# Fitting a nanobody to PqqD

The site on coenzyme PQQ synthesis protein D (PqqD) from Actinokineospora poses a mixed chemical problem. A strand edge needs backbone hydrogen-bond partners, while the neighboring helices place greasy side chains close to charged ones. A binder has to cover the greasy surface without stranding polar groups away from water.

Target sequence: MSVSLRAEVSMATSALGAVLLDERTGKYWQLNRSGKQVLETLLAGGTLPDVVAAVTSVYRADPDTVAADAEDLVAHLLSSGLITR

Starting nanobody: EVQLVESGGGLVQPGGSLRLSCAASGVTSSDYVMGWFRQAPGKGREFVATHRTDGSTYRTNYADSVKGRFTISRDNAGNSVYLQMNSLRAEDTAVYYCLFYPLNGLTRWLSPIYWGQGTQVTVSS

This is the structural model for those sequences.
Amino acid sequence: MSVSLRAEVSMATSALGAVLLDERTGKYWQLNRSGKQVLETLLAGGTLPDVVAAVTSVYRADPDTVAADAEDLVAHLLSSGLITR
Amino acid sequence: EVQLVESGGGLVQPGGSLRLSCAASGVTSSDYVMGWFRQAPGKGREFVATHRTDGSTYRTNYADSVKGRFTISRDNAGNSVYLQMNSLRAEDTAVYYCLFYPLNGLTRWLSPIYWGQGTQVTVSS
């Protein structure tokens, strides 16, 4: 799965995970620590299995649930205009 | 839609104290984060403090630069958060923004952040 941040979107690490800023709209978005890990894995060129492996290596979580949640996150990041495929 | 109203900013001497308040309206979630970021001139917004409400459990977090000097607290009856700022220093000068986001926003991992209008805190001798 190949994704990238849109050019006007920046990501800053925080104690809470990461904050995404969309400079075109002035909107801010919070990613929690798990969501940050997912997005960073995808931005590095990782696949959905890579995301599942990364999350389950740190947290005890059902892989199918993680996969579904990661797909949901990607869908919302796309619809919010924060990433592109 | 959530709206935030901040108050309590002002001018204070080094070593002084201020108490910021933020009232949230339109809150439909029982599980959320409220807190404070600040923005000094020419810089991005930086984390100050958060108060997480998760059922009956509360959790606070602070930036290292404010630990021991700032205390975040919450009104038990409402959706208001307070920041008690003691031992203020010149580097605390900034616009302080209240923030809110639900723990179950768009996904379990992604939430839009709602911001207040900001309140100016100036620490000057």
């Amino acid at each position: 799965m190949s994704v990238s941040l849109r050019a006007e979107v920046s990501m800053a690490t925080s104690a809470l995970g990461a904050v995404l800023l969309d400079e075109r709209t002035g909107k801010y978005w919070q990613l929690n620590r798990s969501g940050k890990q997912v997005l960073e894995t995808l931005l590095a060129g990782g696949t959905l299995p890579d995301v599942v492996a990364a999350v389950t290596s740190v947290y005890r979580a059902d892989p199918d649930t993680v996969a579904a949640d990661a797909e949901d996150l990607v869908a919302h990041l796309l619809s919010s205009g924060l990433i592109t495929r | 839609e959530v709206q935030l109203v901040e108050s309590g900013g002002g001018l204070v001497q080094p070593g002084g104290s201020l108490r910021l308040s933020c009232a949230a309206s339109g809150v439909t979630s029982s599980d959320y984060v409220m807190g404070w970021f600040r923005q000094a001139p020419g810089k991005g917004r930086e984390f100050v403090a958060t108060h997480r409400t998760d059922g009956s459990t509360y959790r606070t977090n602070y930036a290292d630069s404010v630990k021991g000097r700032f205390t975040i607290s919450r009104d038990n009856a409402g959706n208001s958060v307070y920041l008690q700022m003691n031992s203020l220093r010149a580097e605390d000068t900034a616009v302080y923004y209240c923030l809110f986001y639900p723990l179950n926003g768009l996904t379990r991992w992604l939430s839009p952040i709602y911001w207040g209008q900001g309140t100016q805190v100036t620490v000057s001798s």

No binding has been measured here: every structure and every outcome is a computed prediction. Residues are numbered sequentially along each chain, without an antibody scheme.

The nanobody starts with its CDR3 loop along the strand edge, where its residues 109, 111 and 113 form backbone hydrogen bonds with the target's Asn32, Gln30 and Tyr28. All mutations are in the nanobody, and lie in CDR3 unless noted. Each variant is built on and compared with the reference, the best design so far.

## Tyr101→Gly and Ser111→Arg

Do Tyr101→Gly and Ser111→Arg make the nanobody stickier to PqqD?

Prediction: No, less sticky. Tyr101 rests against the target's Gln30, and Ser111 bonds to that residue's backbone. The variant has no reliable pose, perhaps because it removes a ring and adds a long cation around the same spot.

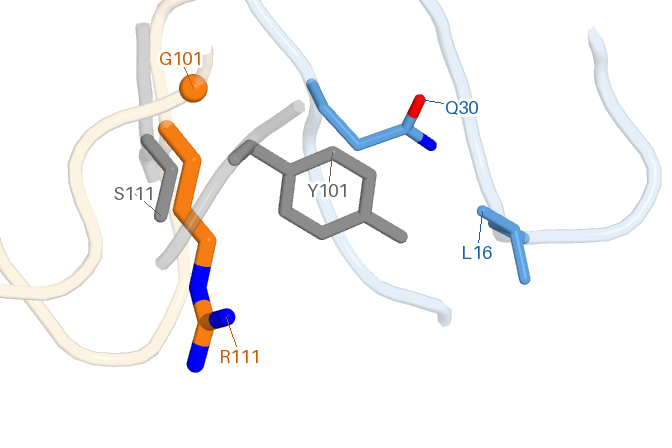
Tyr101→Gly and Ser111→Arg near the target's Leu16 and Gln30, with old side chains gray, new ones orange and target residues blue. In every panel, a dashed line is a polar contact in that particular model; a bond that most other predictions lack is treated as absent in the text.

## Leu106→Pro and Trp109→Tyr

Is the variant with Leu106→Pro and Trp109→Tyr a poorer binder than the reference?

Prediction: No, it is a better binder, and becomes the reference. Tyr109 keeps tryptophan's backbone bond and its contacts with the target's helices, except Ala70. Pro106 still touches the target's His76 but leaves Trp29. Lost contacts do not explain a gain; proline may stiffen the loop, or the smaller ring may fit more easily.

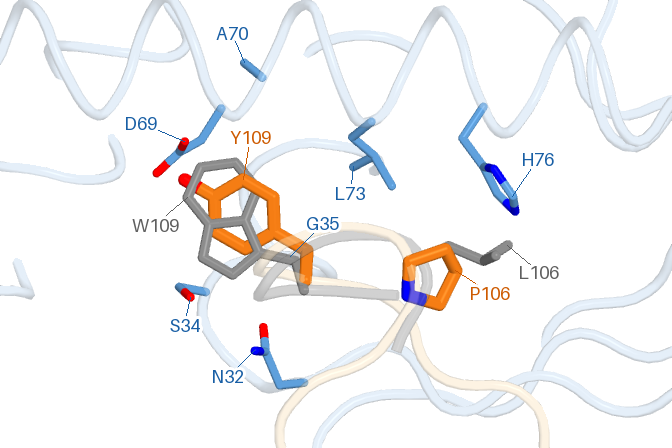
Leu106→Pro and Trp109→Tyr with the target's Asn32, Asp69, Ala70, Leu73 and His76.

## Tyr109→Arg and Ile113→Tyr

With Tyr109→Arg and Ile113→Tyr, does the nanobody hold on as well as before?

Prediction: No, it holds on far less well. In the reference, Tyr109 lies against the target's Val38 and Leu73, and Ile113 against its Val19, Tyr28 and Trp29. The variant finds no convincing placement. A charge at the first greasy patch or a broad ring at the second could be responsible.

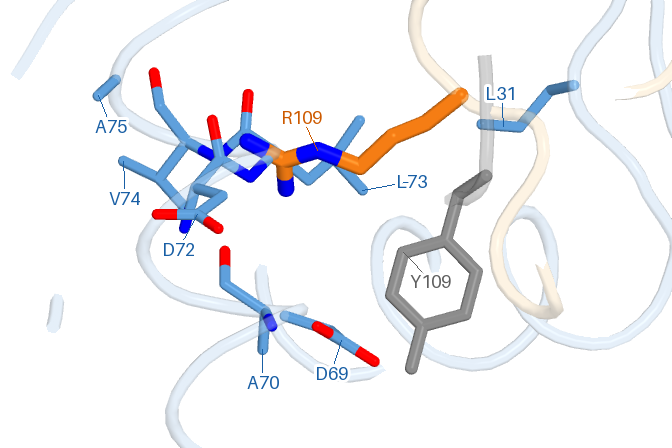
Tyr109→Arg, overlaid on the earlier design's pose, near the target's Asp69, Asp72 and Leu73.

## Pro112→Glu and Ile113→Leu

Would the variant with Pro112→Glu and Ile113→Leu bind less well than the reference?

Prediction: No, it would bind far better, and both mutations carry forward. Glu112 keeps proline's contact with the target's Trp29 and reaches Lys27, whose opposite charge may suit it. Leu113 gives up the target's Gln30 but retains the other contacts and the backbone bond.

The nanobody's framework also engages: Phe37 meets the target's Ser14 and Leu16, and Phe47 meets its Ala15. This wider footprint may explain the gain, though neither mutation can be credited alone.

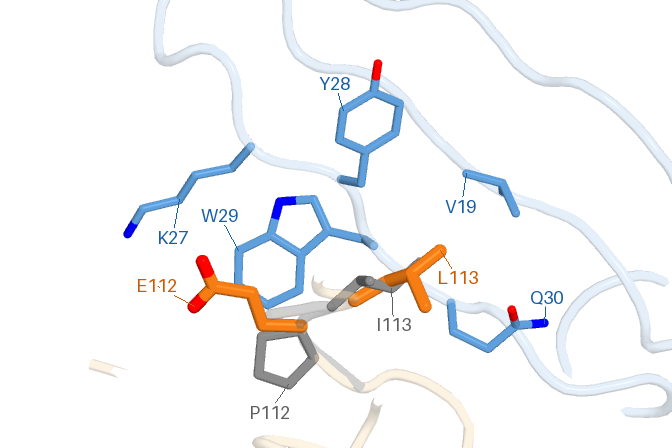
Pro112→Glu and Ile113→Leu along the target's Val19, Lys27, Tyr28, Trp29 and Gln30.

## Pro106→Val and Thr107→Ser

Is my colleague right that Pro106→Val with Thr107→Ser weakens binding?

Prediction: Yes, it binds more weakly. Val106 keeps proline's contacts and adds a backbone bond to the target's His76. However, Ser107 only grazes the helix where threonine sits against the target's Leu73 and His76. Losing a methyl group, or proline's rigidity, may outweigh the new bond.

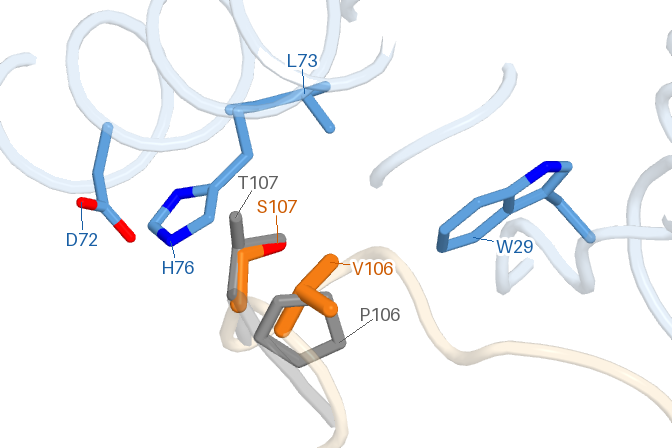
Pro106→Val and Thr107→Ser beside the target's Trp29, Asp72, Leu73 and His76.

## Tyr101→Leu and Tyr109→Gln

Do Tyr101→Leu and Tyr109→Gln make the nanobody stickier?

Prediction: No, much less sticky. Two rings disappear, one from the target's Gln30 and one from its helices, and no dependable pose emerges. Flexible, polar glutamine is probably a poor cover for the target's Val38 and Leu73.

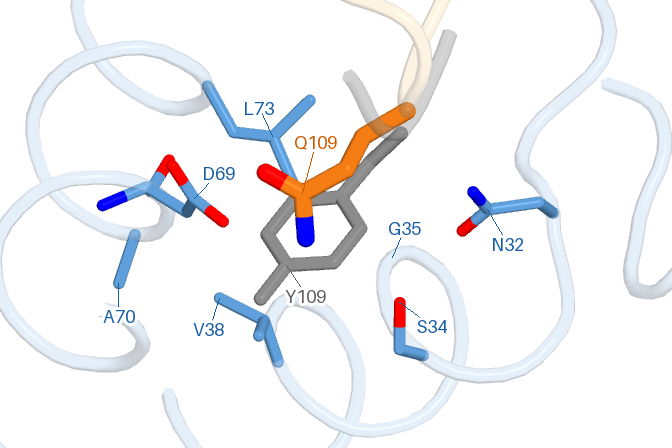
Tyr109→Gln among the target's Ser34, Gly35, Val38, Asp69 and Leu73.

## Tyr101→Pro, Arg108→Leu and Leu113→Asp

Is the variant with Tyr101→Pro, Arg108→Leu and Leu113→Asp a poorer binder?

Prediction: Yes, far poorer, and its placement is uncertain. It gives up the ring against the target's Gln30 and the charge that forms a salt bridge with its Asp69. It also puts an acid where leucine covers the target's Val19 and Trp29. Any of these could be costly.

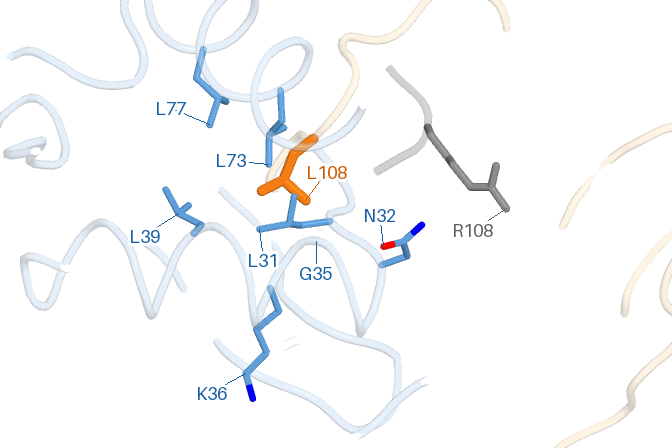
Arg108→Leu, overlaid on the earlier design's pose, near the target's Leu31, Asn32 and Lys36.

## Tyr109→Trp, Glu112→Gln and Leu113→Ile

After Tyr109→Trp, Glu112→Gln and Leu113→Ile, does the nanobody hold on as well?

Prediction: No, far less well. Trp109 adds contacts with the target's Asn32 and Ala70, Ile113 regains its Gln30, and Gln112 touches its Lys27 without an opposing charge. Yet the nanobody's Phe37 and Phe47 lose their grip on target residues 14–16, which may matter more than the local gains.

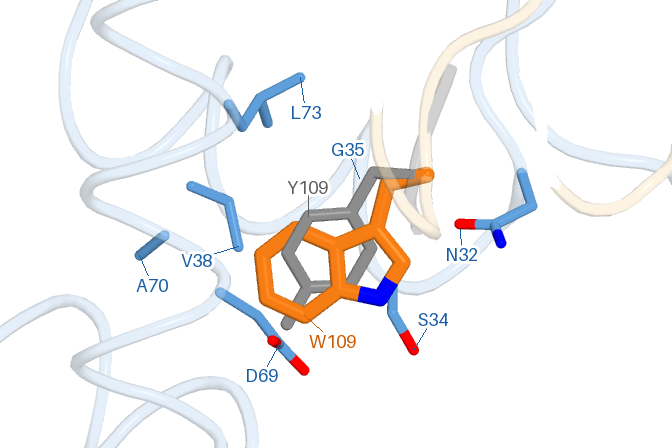
Tyr109→Trp with the target's Asn32, Val38, Asp69, Ala70 and Leu73.

## Pro106→Asp, Thr107→Pro and Tyr109→Trp

Would Pro106→Asp, Thr107→Pro and Tyr109→Trp leave the nanobody binding less well?

Prediction: Yes, far less well, with no trustworthy pose. Tryptophan docks at 109 in other designs, so suspicion falls on residues 106 and 107, which rest on the target's His76 in the reference. Moving the proline and adding an acid may distort that stretch.

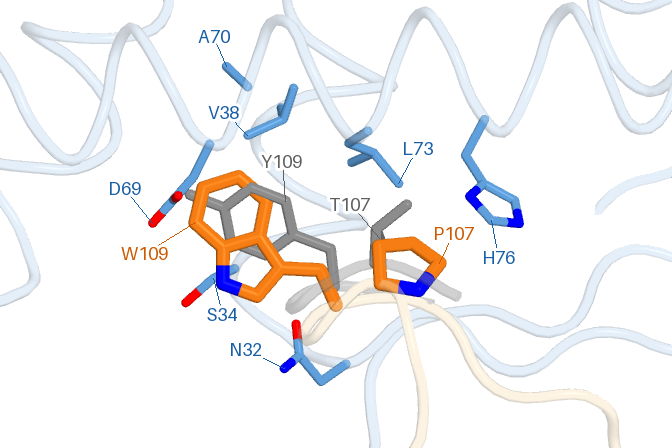
Thr107→Pro and Tyr109→Trp near the target's Val38, Asp69, Leu73 and His76.

## Pro106→Thr, Tyr109→Arg and Leu110→Arg

My colleague expects Pro106→Thr, Tyr109→Arg and Leu110→Arg to weaken binding; do you agree?

Prediction: Yes, greatly, and the model cannot settle on a pose. Pro106 and Leu110 both touch the target's Trp29, and Leu110 also nestles against its Leu31 and Leu73. Two neighboring arginines would probably be expensive to bury on this greasy surface.

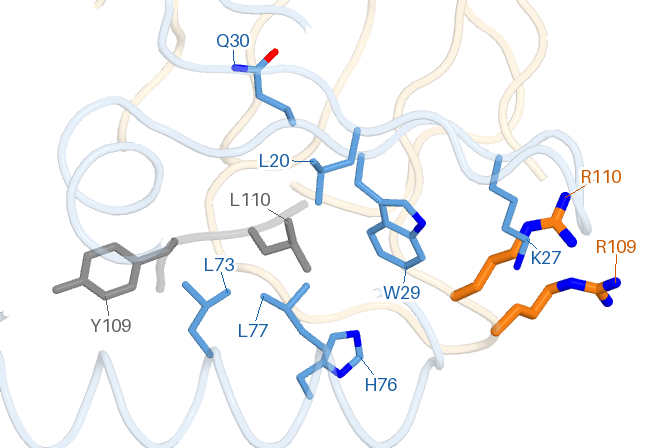
Tyr109→Arg and Leu110→Arg, overlaid on the earlier design's pose, near the target's Trp29, Leu73 and Leu77.

## Tyr109→Met and Leu113→Gly

Do Tyr109→Met and Leu113→Gly make the nanobody stickier?

Prediction: No, much less sticky, with no clear binding position. Methionine offers the target's helices a flexible chain in place of a flat ring. Glycine leaves nothing to cover the target's Val19 and Trp29, and may loosen the strand pairing.

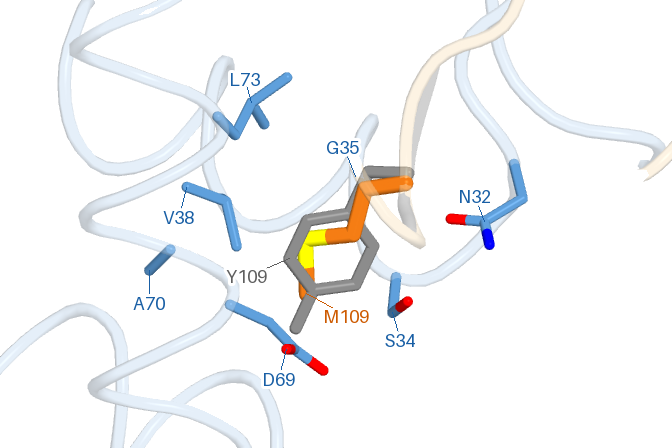
Tyr109→Met facing the target's Gly35, Val38, Asp69 and Leu73.

## Tyr109→Phe, Glu112→Arg and Leu113→Ile

Is the variant with Tyr109→Phe, Glu112→Arg and Leu113→Ile a poorer binder?

Prediction: Yes, far poorer. Phe109 preserves tyrosine's contacts, but Arg112 brings a positive charge close to the target's Lys27. Ile113 again touches the target's Gln30 while the framework lets go of target residues 14–16. Repulsion and the smaller footprint are both plausible causes.

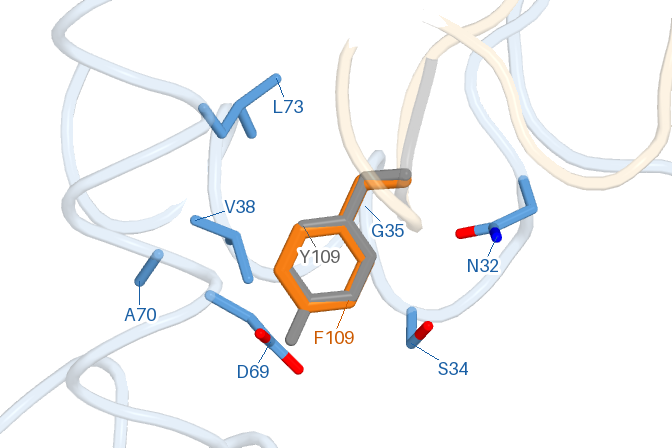
Tyr109→Phe beside the target's Ser34, Gly35, Val38, Asp69 and Leu73.

## Arg52→Glu, Pro102→Ser and Tyr109→Phe

With Arg52→Glu in CDR2, Pro102→Ser and Tyr109→Phe, does the nanobody hold on as well?

Prediction: Yes, and even better, so this becomes the reference. Positions 52 and 102 make no lasting target contact before or after. Phe109 keeps its backbone bond and now lies against the target's Asn32, Asp69 and Leu73, leaving Ser34, Gly35 and Val38.

Nearby, the nanobody's Thr107 gains a hydrogen bond to the target's His76, and Leu110 reaches the target's Leu77, although Arg108 loses its bond to the target's Asn32. The loop seems to reseat, but no single mutation can claim the benefit.

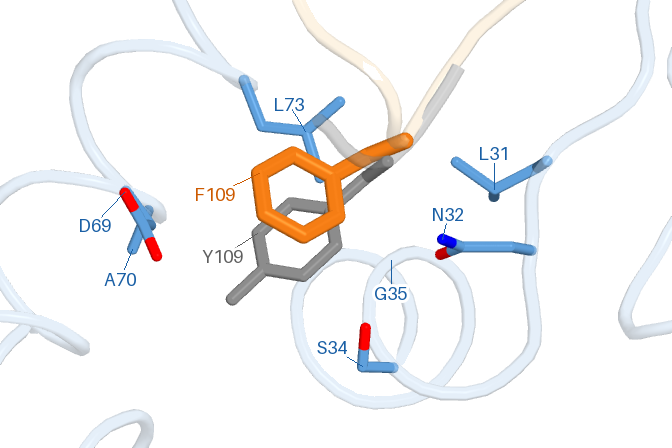
Tyr109→Phe with the target's Leu31, Asn32, Asp69 and Leu73.

## Phe109→Leu, Ser111→Met and Leu113→Ile

Would the variant with Phe109→Leu, Ser111→Met and Leu113→Ile bind less well?

Prediction: Yes, far less well. The three backbone bonds survive, Leu109 trades side-chain contact with the target's Asn32 for Gly35, and Met111 and Ile113 both touch the target's Gln30. Arg108 even recovers its polar bonds. However, the nanobody's Phe37, Phe47 and Thr50 each lose a contact with target residues 14–16, a likely cost.

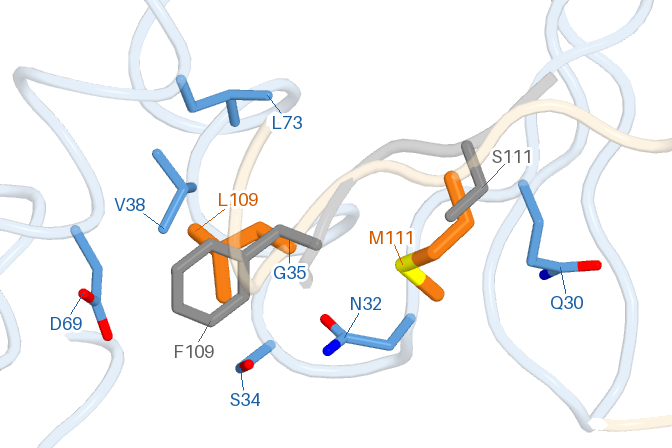
Phe109→Leu and Ser111→Met near the target's Gln30, Asn32, Gly35, Asp69 and Leu73.

## Tyr101→Arg and Leu113→Ile

Is it true, as my colleague thinks, that Tyr101→Arg with Leu113→Ile weakens binding?

Prediction: Yes, by a wide margin, and no reliable pose remains. Other Ile113 designs still dock, so replacing the ring against the target's Gln30 with a flexible cation may be what unsettles this one.

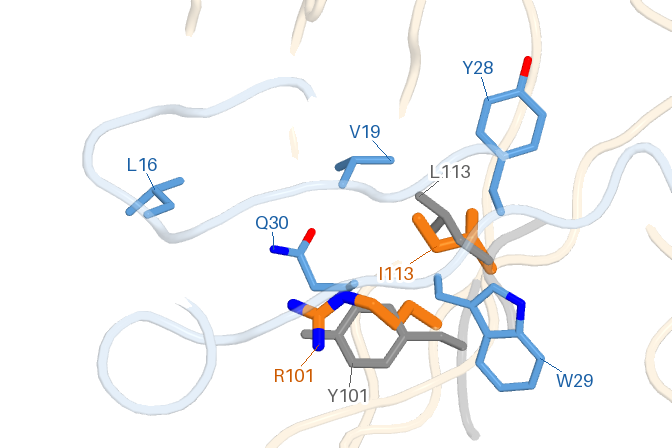
Tyr101→Arg and Leu113→Ile around the target's Leu16, Val19, Tyr28 and Gln30.

## Phe109→Trp and Leu113→Ile

Do Phe109→Trp and Leu113→Ile make the nanobody stickier?

Prediction: No, much less sticky. Trp109 spreads onto the target's Ser34, Gly35, Val38 and Ala70, and Ile113 adds its Gln30, but the framework contacts with target residues 14–16 fall away again. Isoleucine branches next to the backbone and may tilt the nanobody, although this mutation is never tested alone.

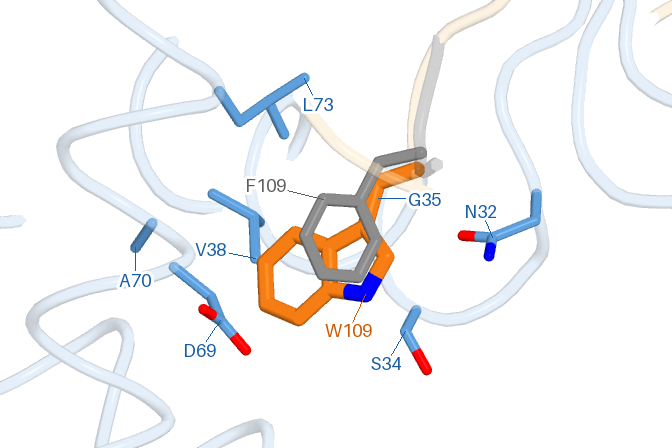
Phe109→Trp among the target's Ser34, Gly35, Val38, Ala70 and Leu73.

## Ser111→Leu and Leu113→Met

Is the variant with Ser111→Leu and Leu113→Met a poorer binder?

Prediction: Yes, far poorer, without a dependable pose. Both positions pair with the target's strand in the reference. Branched leucine may crowd the target's Gln30, or methionine may fit its Val19 and Trp29 loosely.

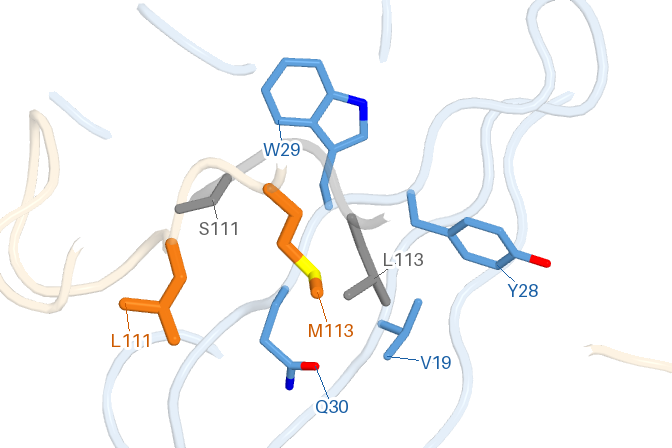
Ser111→Leu and Leu113→Met along the target's Val19, Tyr28, Trp29 and Gln30.

## What PqqD wants from a binder

The best design carries Arg52→Glu, Pro102→Ser, Leu106→Pro, Trp109→Phe, Pro112→Glu and Ile113→Leu. It has a confidently modelled interface and is predicted to bind far better than the starting nanobody.

Final sequence: EVQLVESGGGLVQPGGSLRLSCAASGVTSSDYVMGWFRQAPGKGREFVATHETDGSTYRTNYADSVKGRFTISRDNAGNSVYLQMNSLRAEDTAVYYCLFYSLNGPTRFLSELYWGQGTQVTVSS

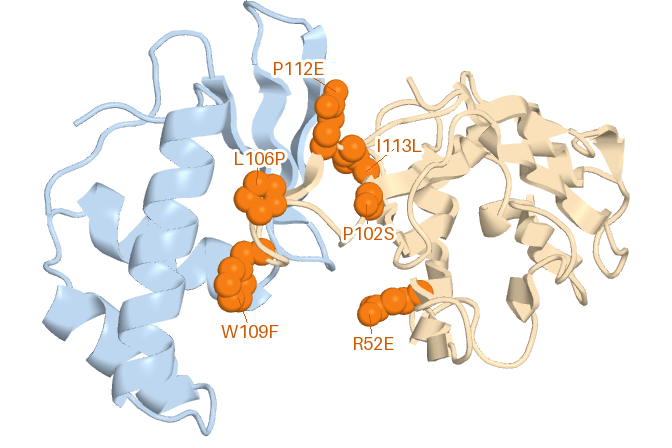
The whole final complex, with the target pale blue, the nanobody pale orange and side chains that differ from the start as orange spheres.

The predictions favor a CDR3 that pairs with the target's backbone through positions 109, 111 and 113. They favor a modest aromatic ring at 109 against the target's Leu73, leucine at 110 among its Trp29, Leu31 and Leu77, and a small serine at 111. Pro106 and Thr107 cover the target's His76, and Tyr101 rests on its Gln30.

They also favor an acid at 112 beside the target's Lys27 and leucine at 113, a pair that accompanies the framework's contact with target residues 14–16. Because mutations always come in groups, these individual preferences are inferences.

The predictions argue against charges at 109, 110 or 113, a positive charge at 112, bulk at 111 and replacing Tyr101. They also disfavor extra CDR3 contacts that come with a loss of the framework's hold.